Substitutions in a nanobody directed at the copper chaperone PCu(A)C

The target is the copper chaperone PCu(A)C from Hyphomicrobiales: MRNFIRILAASAALVYSSTAFAHEFSVGDIVINHPWTRATSPAAKVGGGYFEAVNNGTVDDRLVGASSPAASRVEIHKMEMADGIMKMRPVPDGMAIAGGDKIELAPGGYHLMLIDLTEPIREGDMVPVTLQFEMAGSVEVELVAGALGQAQSDHQGGSALSHDGED

The starting nanobody is: QWQLVESGGGLVQAGGSLRLSCTASGFTISNHFFGWYRQTAGNEREWVAMIPPDGNTLYADSVKGRFTISRDNAKNTVYLQMNSLKPEDTAVYYCATIDYRRRGETSWGQGTPVTVSS

Co-folded model of the target and the binder:
Amino acid sequence: MRNFIRILAASAALVYSSTAFAHEFSVGDIVINHPWTRATSPAAKVGGGYFEAVNNGTVDDRLVGASSPAASRVEIHKMEMADGIMKMRPVPDGMAIAGGDKIELAPGGYHLMLIDLTEPIREGDMVPVTLQFEMAGSVEVELVAGALGQAQSDHQGGSALSHDGED
Amino acid sequence: QWQLVESGGGLVQAGGSLRLSCTASGFTISNHFFGWYRQTAGNEREWVAMIPPDGNTLYADSVKGRFTISRDNAKNTVYLQMNSLKPEDTAVYYCATIDYRRRGETSWGQGTPVTVSS
Repeated sequence: MRNFIRILAASAALVYSSTAFAHEFSVGDIVINHPWTRATSPAAKVGGGYFEAVNNGTVDDRLVGASSPAASRVEIHKMEMADGIMKMRPVPDGMAIAGGDKIELAPGGYHLMLIDLTEPIREGDMVPVTLQFEMAGSVEVELVAGALGQAQSDHQGGSALSHDGED
Repeated sequence: QWQLVESGGGLVQAGGSLRLSCTASGFTISNHFFGWYRQTAGNEREWVAMIPPDGNTLYADSVKGRFTISRDNAKNTVYLQMNSLKPEDTAVYYCATIDYRRRGETSWGQGTPVTVSS
């Protein structure tokens, strides 16, 4: 009076579900929003990196560094006006992010500098950068490369040539 | 040795246009931040525009929409296109670069005078 149930081991085919990769990045209570860069000219060896980081926790943190295989080094810099002169300085102590607060890296303010790029950044590239937070730890993000900025302003084609202007 | 040489200044009537040039020698501009500044007698230099290596240009509010900063890496030259000029734009214009490797030290050109007559 014992039923030997032969368990049919159904061969569980490993189904690899391809999930859409989310462009939201997080580590601990830190959320990184809108990481971006721009394409560089072919001769450029310096790129920028920009994003917003939000501390959704109660523990104070600090962005203390960054690195990327796309560059020899990554530094945090800030641009600021001092005595009517635009200055740019390294920020070796990093950027504090109090609990419940946020930081922004944007043109004209704080930014990443990707120094000695291994190759030019092209529009549409996903540039990997590892961000290091003092409390939350490290996270790899992808900077989405937009179009090359206004590296050159073309002369407007609307100017009439007076010596050819027989009308 | 690094040098910056401005040119293209002169006398122009209000509403007119000028294009300033800043040619660099001794280094290549492709990896540098460049700015234009202007100065009137008895006053401090006023920042006008900035072009980073990635082309995210910045402008002072007083010139936004009228002035355009640009660069030509092949000519090693930075430009300031100045349109819709006003008498208050009269100044000596200076090109400057920020040397991020020297903790943000600024290197200056000699200046080019611009006079806008009413």

Every structure and binding outcome here comes from prediction, and none has been measured.

Candidate 1. Is binder substitution L58->K predicted to impair binding relative to the starting design, the first incumbent?

Result: Yes, severely. L58, in CDR2, rests against target G108, whereas the lysine variant cannot be placed reliably on the target. A charged side chain may be costly in this snug spot.

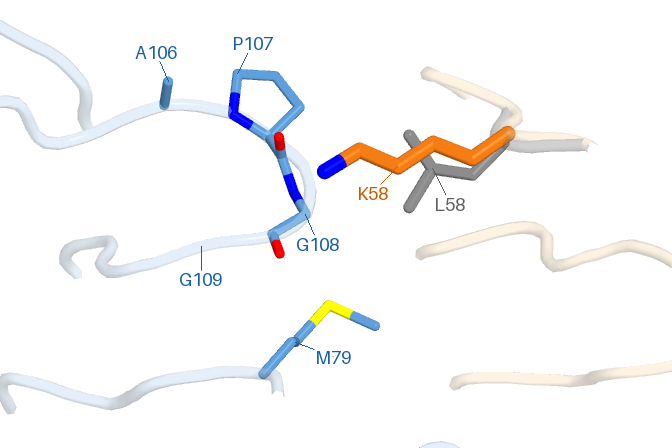
L58->K laid onto the earlier pose near target P107 and G108, with the old side chain gray, the new one orange and target residues blue. Throughout, dashed lines are the polar contacts of just the one model drawn; the text counts only contacts that most of the models share.

Candidate 2. Relative to the incumbent, is the Y100->P variant a tighter or a looser binder?

Result: Looser, by prediction. In CDR3, Y100 lies against target V46, M88, M113 and I115. Proline keeps the first three as the pose shifts and binder R101 reaches target V46. Reduced hydrophobic coverage or the shift may be the cost in this design.

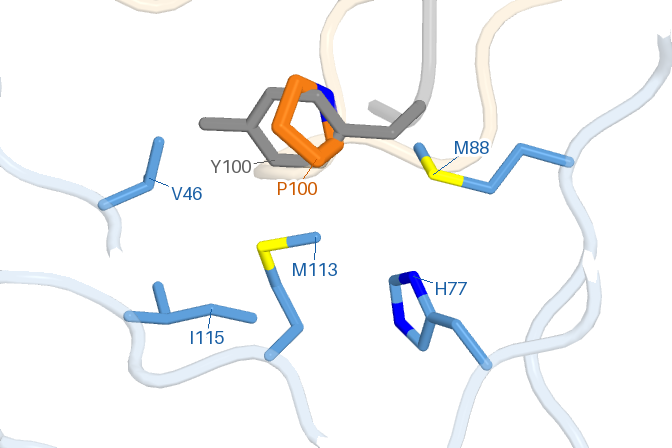
Y100->P beside target V46, M88, M113 and I115.

Candidate 3. Are M50->L and G55->L together likely to strengthen binding?

Result: No, they probably weaken it. In CDR2, M50 nestles against target M79 and M86, which leucine only grazes. L55 gains a backbone hydrogen bond to target R38, but the pose moves and binder Y100 leaves target I115. Lost packing may outweigh the new bond.

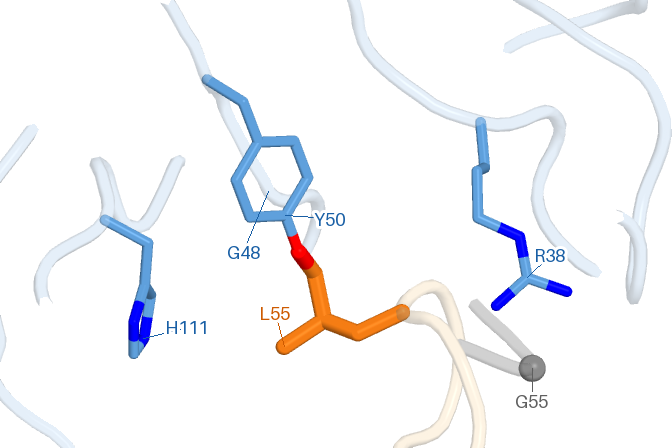
G55->L near target R38 and Y50, with the old binder laid onto the new pose.

Candidate 4. Is the interaction likely to be reinforced by G55->T with G104->W?

Result: No, it is predicted to be undermined. Both glycines make little contact, whereas T55 meets target L148 and W104, in CDR3, meets target H77 and M88. In the shifted pose, binder Y100 bonds to target D116 but leaves target M113, and binder F33 leaves target M79. The additions apparently do not repay the lost methionine contacts.

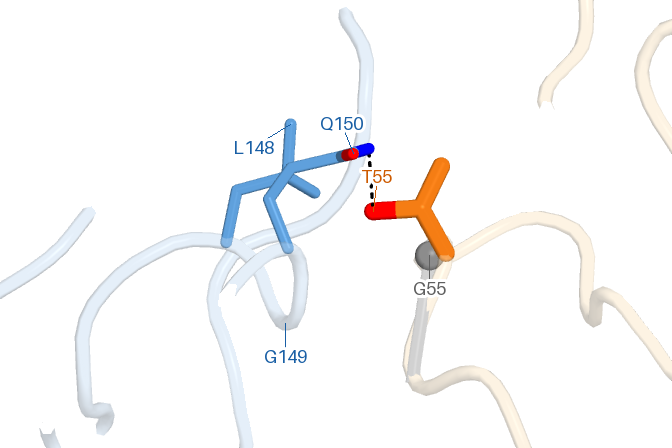
G55->T near target L148 and G149, with the old binder laid onto the new pose.

Candidate 5. How does the variant with F33->W and G55->Q bind compared with the incumbent?

Result: It is modelled to bind more weakly. F33, in CDR1, touches target M79, M88 and M113. The pose moves, tryptophan misses the last of these, and Q55 picks up target L148. Either substitution could be responsible.

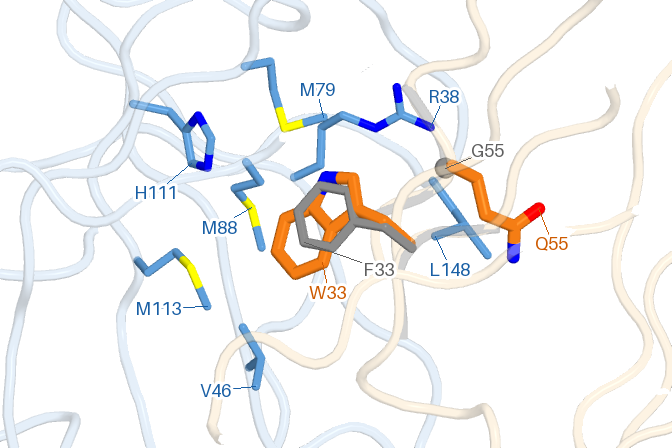
F33->W and G55->Q with target M79, M88, M113 and L148.

Candidate 6. Do I51->N and G55->I impair binding?

Result: Yes, predicted binding is greatly impaired. Binder I51, in CDR2, contacts target A151, and G55 skims target G149 and A151. The variant has no dependable pose to interpret. Every candidate replacing G55 fares worse, hinting that the loop prefers glycine, although none changes it alone.

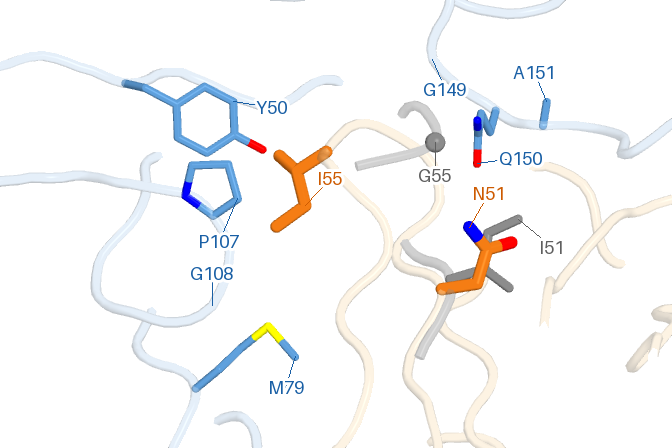
I51->N and G55->I laid onto the earlier pose near target G149, Q150 and A151.

Candidate 7. With F33->W alone, is the binder tighter or looser than the incumbent?

Result: Looser, as computed. Tryptophan retains target M79, M88 and M113 and adds target V46, while binder D54 gains a backbone hydrogen bond with target G149. These contacts do not explain the decline, though the shifted pose suggests that the larger ring fits less comfortably.

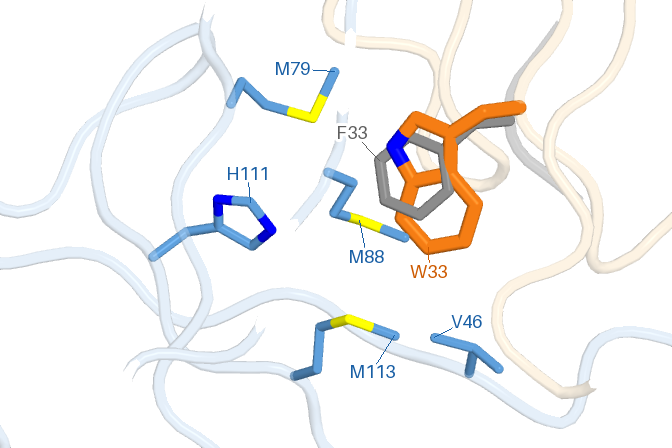
F33->W among target V46, M79, M88 and M113.

Candidate 8. Is P52->F likely to strengthen binding?

Result: Yes, that is the prediction. P52, in CDR2, has no consistent partner, whereas phenylalanine settles against target M79 and P107 as the pose adjusts. The ring plausibly covers nonpolar surface that proline leaves unused. This variant becomes the incumbent.

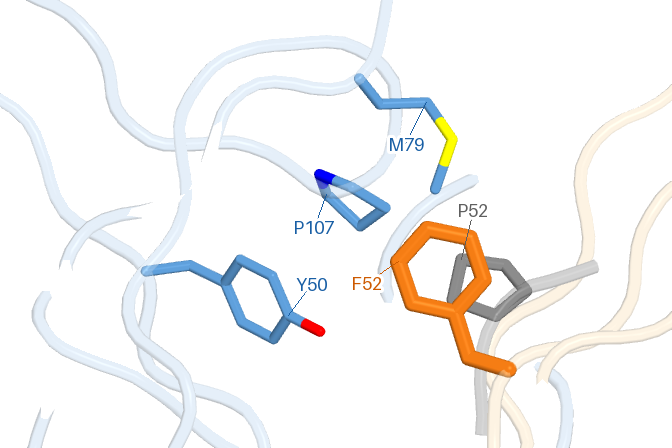
P52->F beside target Y50, M79 and P107.

Candidate 9. Are F52->L and Y100->P likely to reinforce the interaction?

Result: No, they are expected to undermine it. L52 keeps target P107 but loses target M79, and P100 gives up target I115. Binder S30 also leaves target A43, and binder N31 and N73 lose hydrogen bonds to target V46 and S41, respectively. Leucine may be too short to replace the ring, but its effect is not isolated.

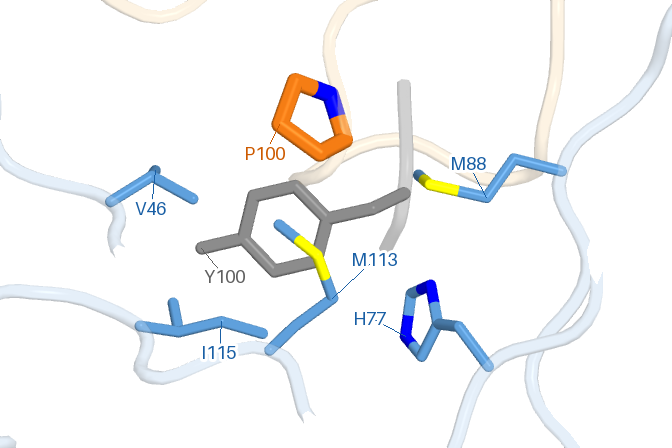
Y100->P with target V46, M88, M113 and I115.

Candidate 10. How does binding with N56->W and G104->T compare with the incumbent's?

Result: It is predicted to be far weaker. N56, in CDR2, hydrogen-bonds to target R38 and Y50. Tryptophan adds contact with target A151 but makes neither bond, and binder L58 loses target P107. Position 104 stays marginal. The lost bonds and added bulk may outweigh new CDR3 contacts with target D116 and H77.

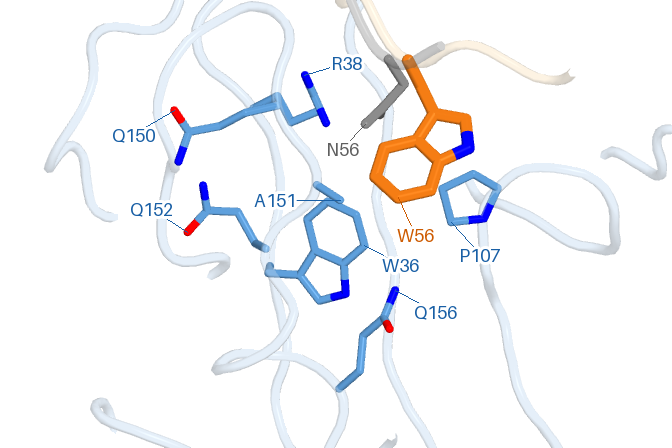
N56->W near target W36, R38, P107 and A151.

Candidate 11. Do N31->D and N56->D impair binding?

Result: Yes, modelled binding is impaired. D31, in CDR1, preserves the hydrogen bonds to the backbone of target K45 and V46. D56 forms a salt bridge with target R38 but loses target W36, Y50 and P107. As the pose shifts, binder D54 swaps target Y50 for G149 and binder L58 leaves target G108. Charge pairing seems insufficient compensation.

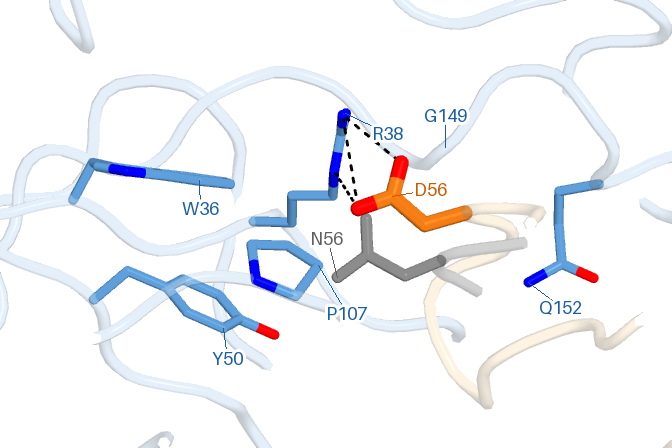
N56->D near target W36, R38, Y50 and P107.

Candidate 12. Relative to the incumbent carrying F52, is the Y100->P variant tighter or looser?

Result: Neither; predicted affinity is about the same, and the incumbent stays. Proline again drops target I115 while binder R101 gains target V46. The same exchange is unfavorable in candidate 2, so its cost appears to depend on binder position 52, whose ring may steady the pose.

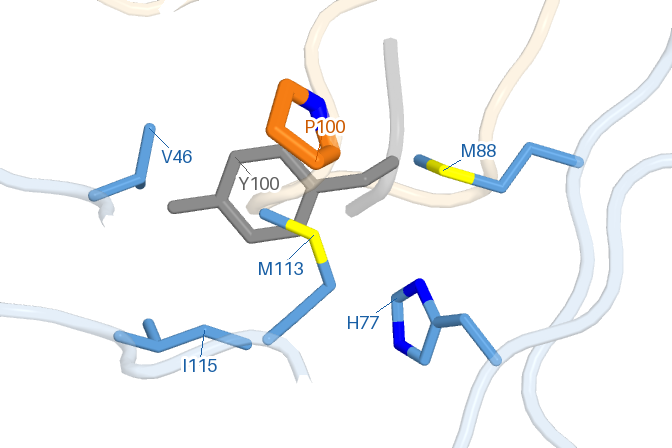
Y100->P against target V46, M88, M113 and I115.

Candidate 13. Is D54->V with R103->Y likely to strengthen binding?

Result: No, it is predicted to weaken it sharply. Binder D54 hydrogen-bonds to target Y50 and the backbone of target G48, which valine's side chain cannot do, though its backbone bonds to target G149. Y103, in CDR3, gains target E75, H77 and P90, while binder N56 loses target W36. A nonpolar group in a polar site is a plausible cause.

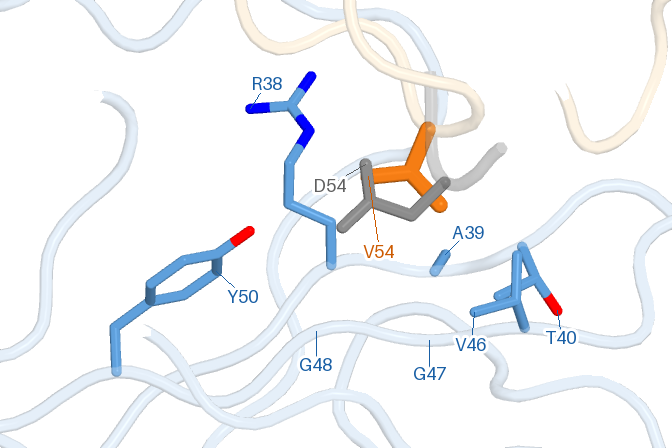
D54->V near target R38, G48 and Y50.

Candidate 14. Is the interaction likely to be reinforced by S30->I and N56->T?

Result: Yes, reinforcement is predicted. In CDR1, S30 touches only target A43, whereas isoleucine spans target S41, A43 and A44. T56 keeps target P107 and the hydrogen bond to target R38, releasing target W36 and Y50. Binder D54 trades its bond to target Y50 for a backbone bond to target G149. Broader packing may help, but the credit cannot be divided. Both substitutions enter the incumbent.

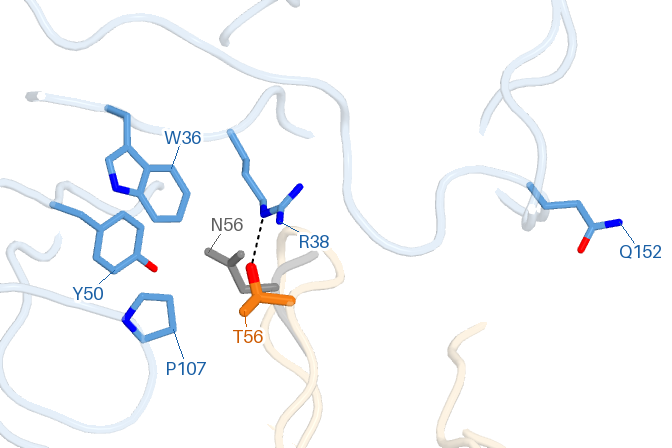
N56->T near target W36, R38, Y50 and P107.

Candidate 15. How does the L58->F variant bind compared with the incumbent?

Result: Much more weakly, in the prediction. Phenylalanine keeps leucine's contacts with target P107 and G108 and reaches target M79, but the pose shifts and binder F33 loses that methionine. The ring may crowd an already well-fitted patch.

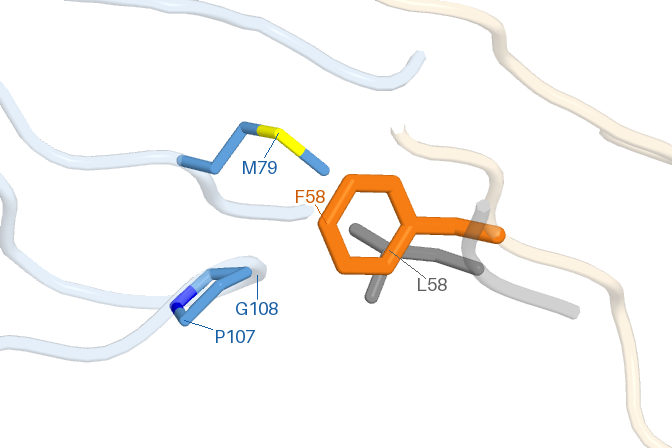
L58->F beside target M79, P107 and G108.

Candidate 16. Do F52->Y and Y100->P impair binding?

Result: No, they improve predicted binding. Y52 retains target M79 and P107 and adds a hydrogen bond to the backbone of target G108. P100 touches target V46, M88 and M113, and binder P53 and R101 gain target V46. Since proline alone is neutral in candidate 12, the new hydroxyl is the likelier contributor, though it is not tested separately. Both substitutions join the incumbent.

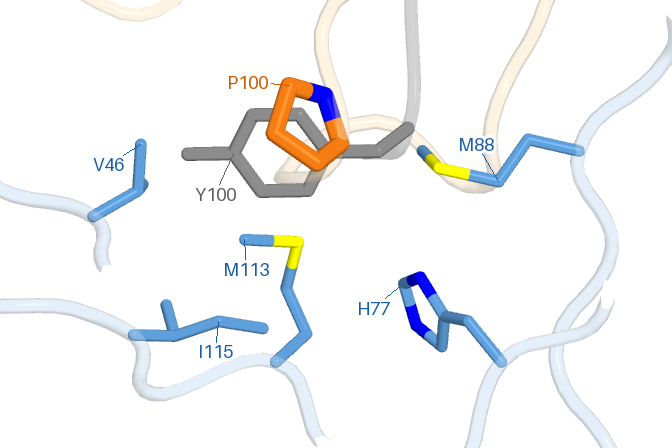
Y100->P near target V46, M88, M113 and I115.

Candidate 17. Is the L58->Y variant a tighter or a looser binder than the incumbent?

Result: Far looser, as modelled. Tyrosine keeps target G108 and reaches target M86, but forfeits leucine's contact with target P107. Together with lysine and phenylalanine, it suggests that this site needs a compact aliphatic side chain.

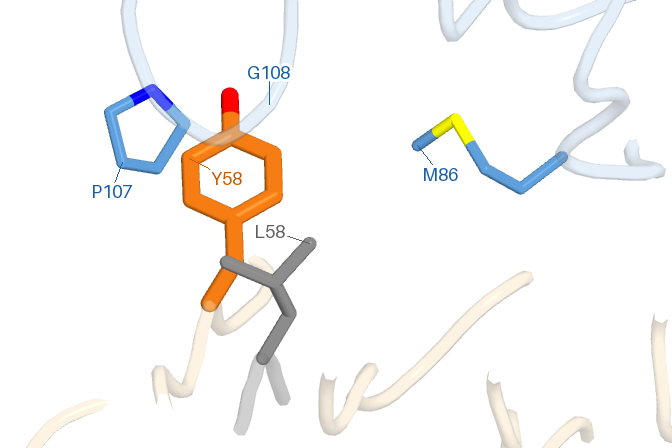
L58->Y beside target M86, P107 and G108.

Candidate 18. Is P100->I likely to strengthen binding?

Result: No, it is predicted to be about neutral, and the incumbent stays. Isoleucine adds target H77 and I115, binder Y52 bonds to target H111, and binder R101 forms a salt bridge with target D116. However, binder M50 loses target M79 and binder P53 loses target V46, so gains and losses may cancel.

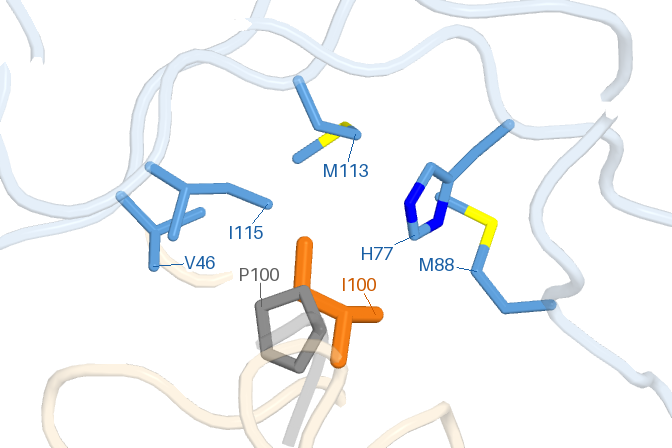
P100->I among target V46, H77, M88, M113 and I115.

The best design overall is candidate 16, which carries S30->I, P52->Y, N56->T and Y100->P and is predicted to bind far better than the start: QWQLVESGGGLVQAGGSLRLSCTASGFTIINHFFGWYRQTAGNEREWVAMIYPDGTTLYADSVKGRFTISRDNAKNTVYLQMNSLKPEDTAVYYCATIDPRRRGETSWGQGTPVTVSS

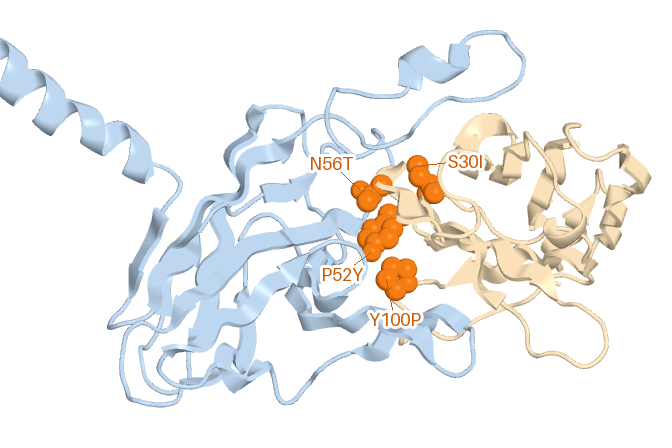
The final complex, with the target pale blue, the binder pale orange and side chains that differ from the start as orange spheres.

The predictions favor a binder that covers target M79, M86, M88 and M113 with well-fitted hydrophobic side chains. Binder F33, M50 and I98 supply these, while framework Y37, W47 and W108 extend the cover over target M81 and I85. An aromatic ring at binder position 52, bridging target M79 and P107, gives the clearest gain, and tyrosine there also bonds to the target backbone. With that ring present, binder position 100 tolerates tyrosine, proline or isoleucine.

Around this core, the favored binder has I30 against the target's S41 to A44 loop, N31 bonding to the backbone of target K45, and the small polar D54 and T56 beside target R38. The predictions argue against lysine or aromatic rings in place of binder L58, and against tryptophan at 33. Less certainly, because the evidence comes from paired substitutions, they also discourage replacing binder G55, making position 54 nonpolar or putting bulk at 56. Extra contacts alone are a poor guide, especially when they displace existing packing on the target's methionines.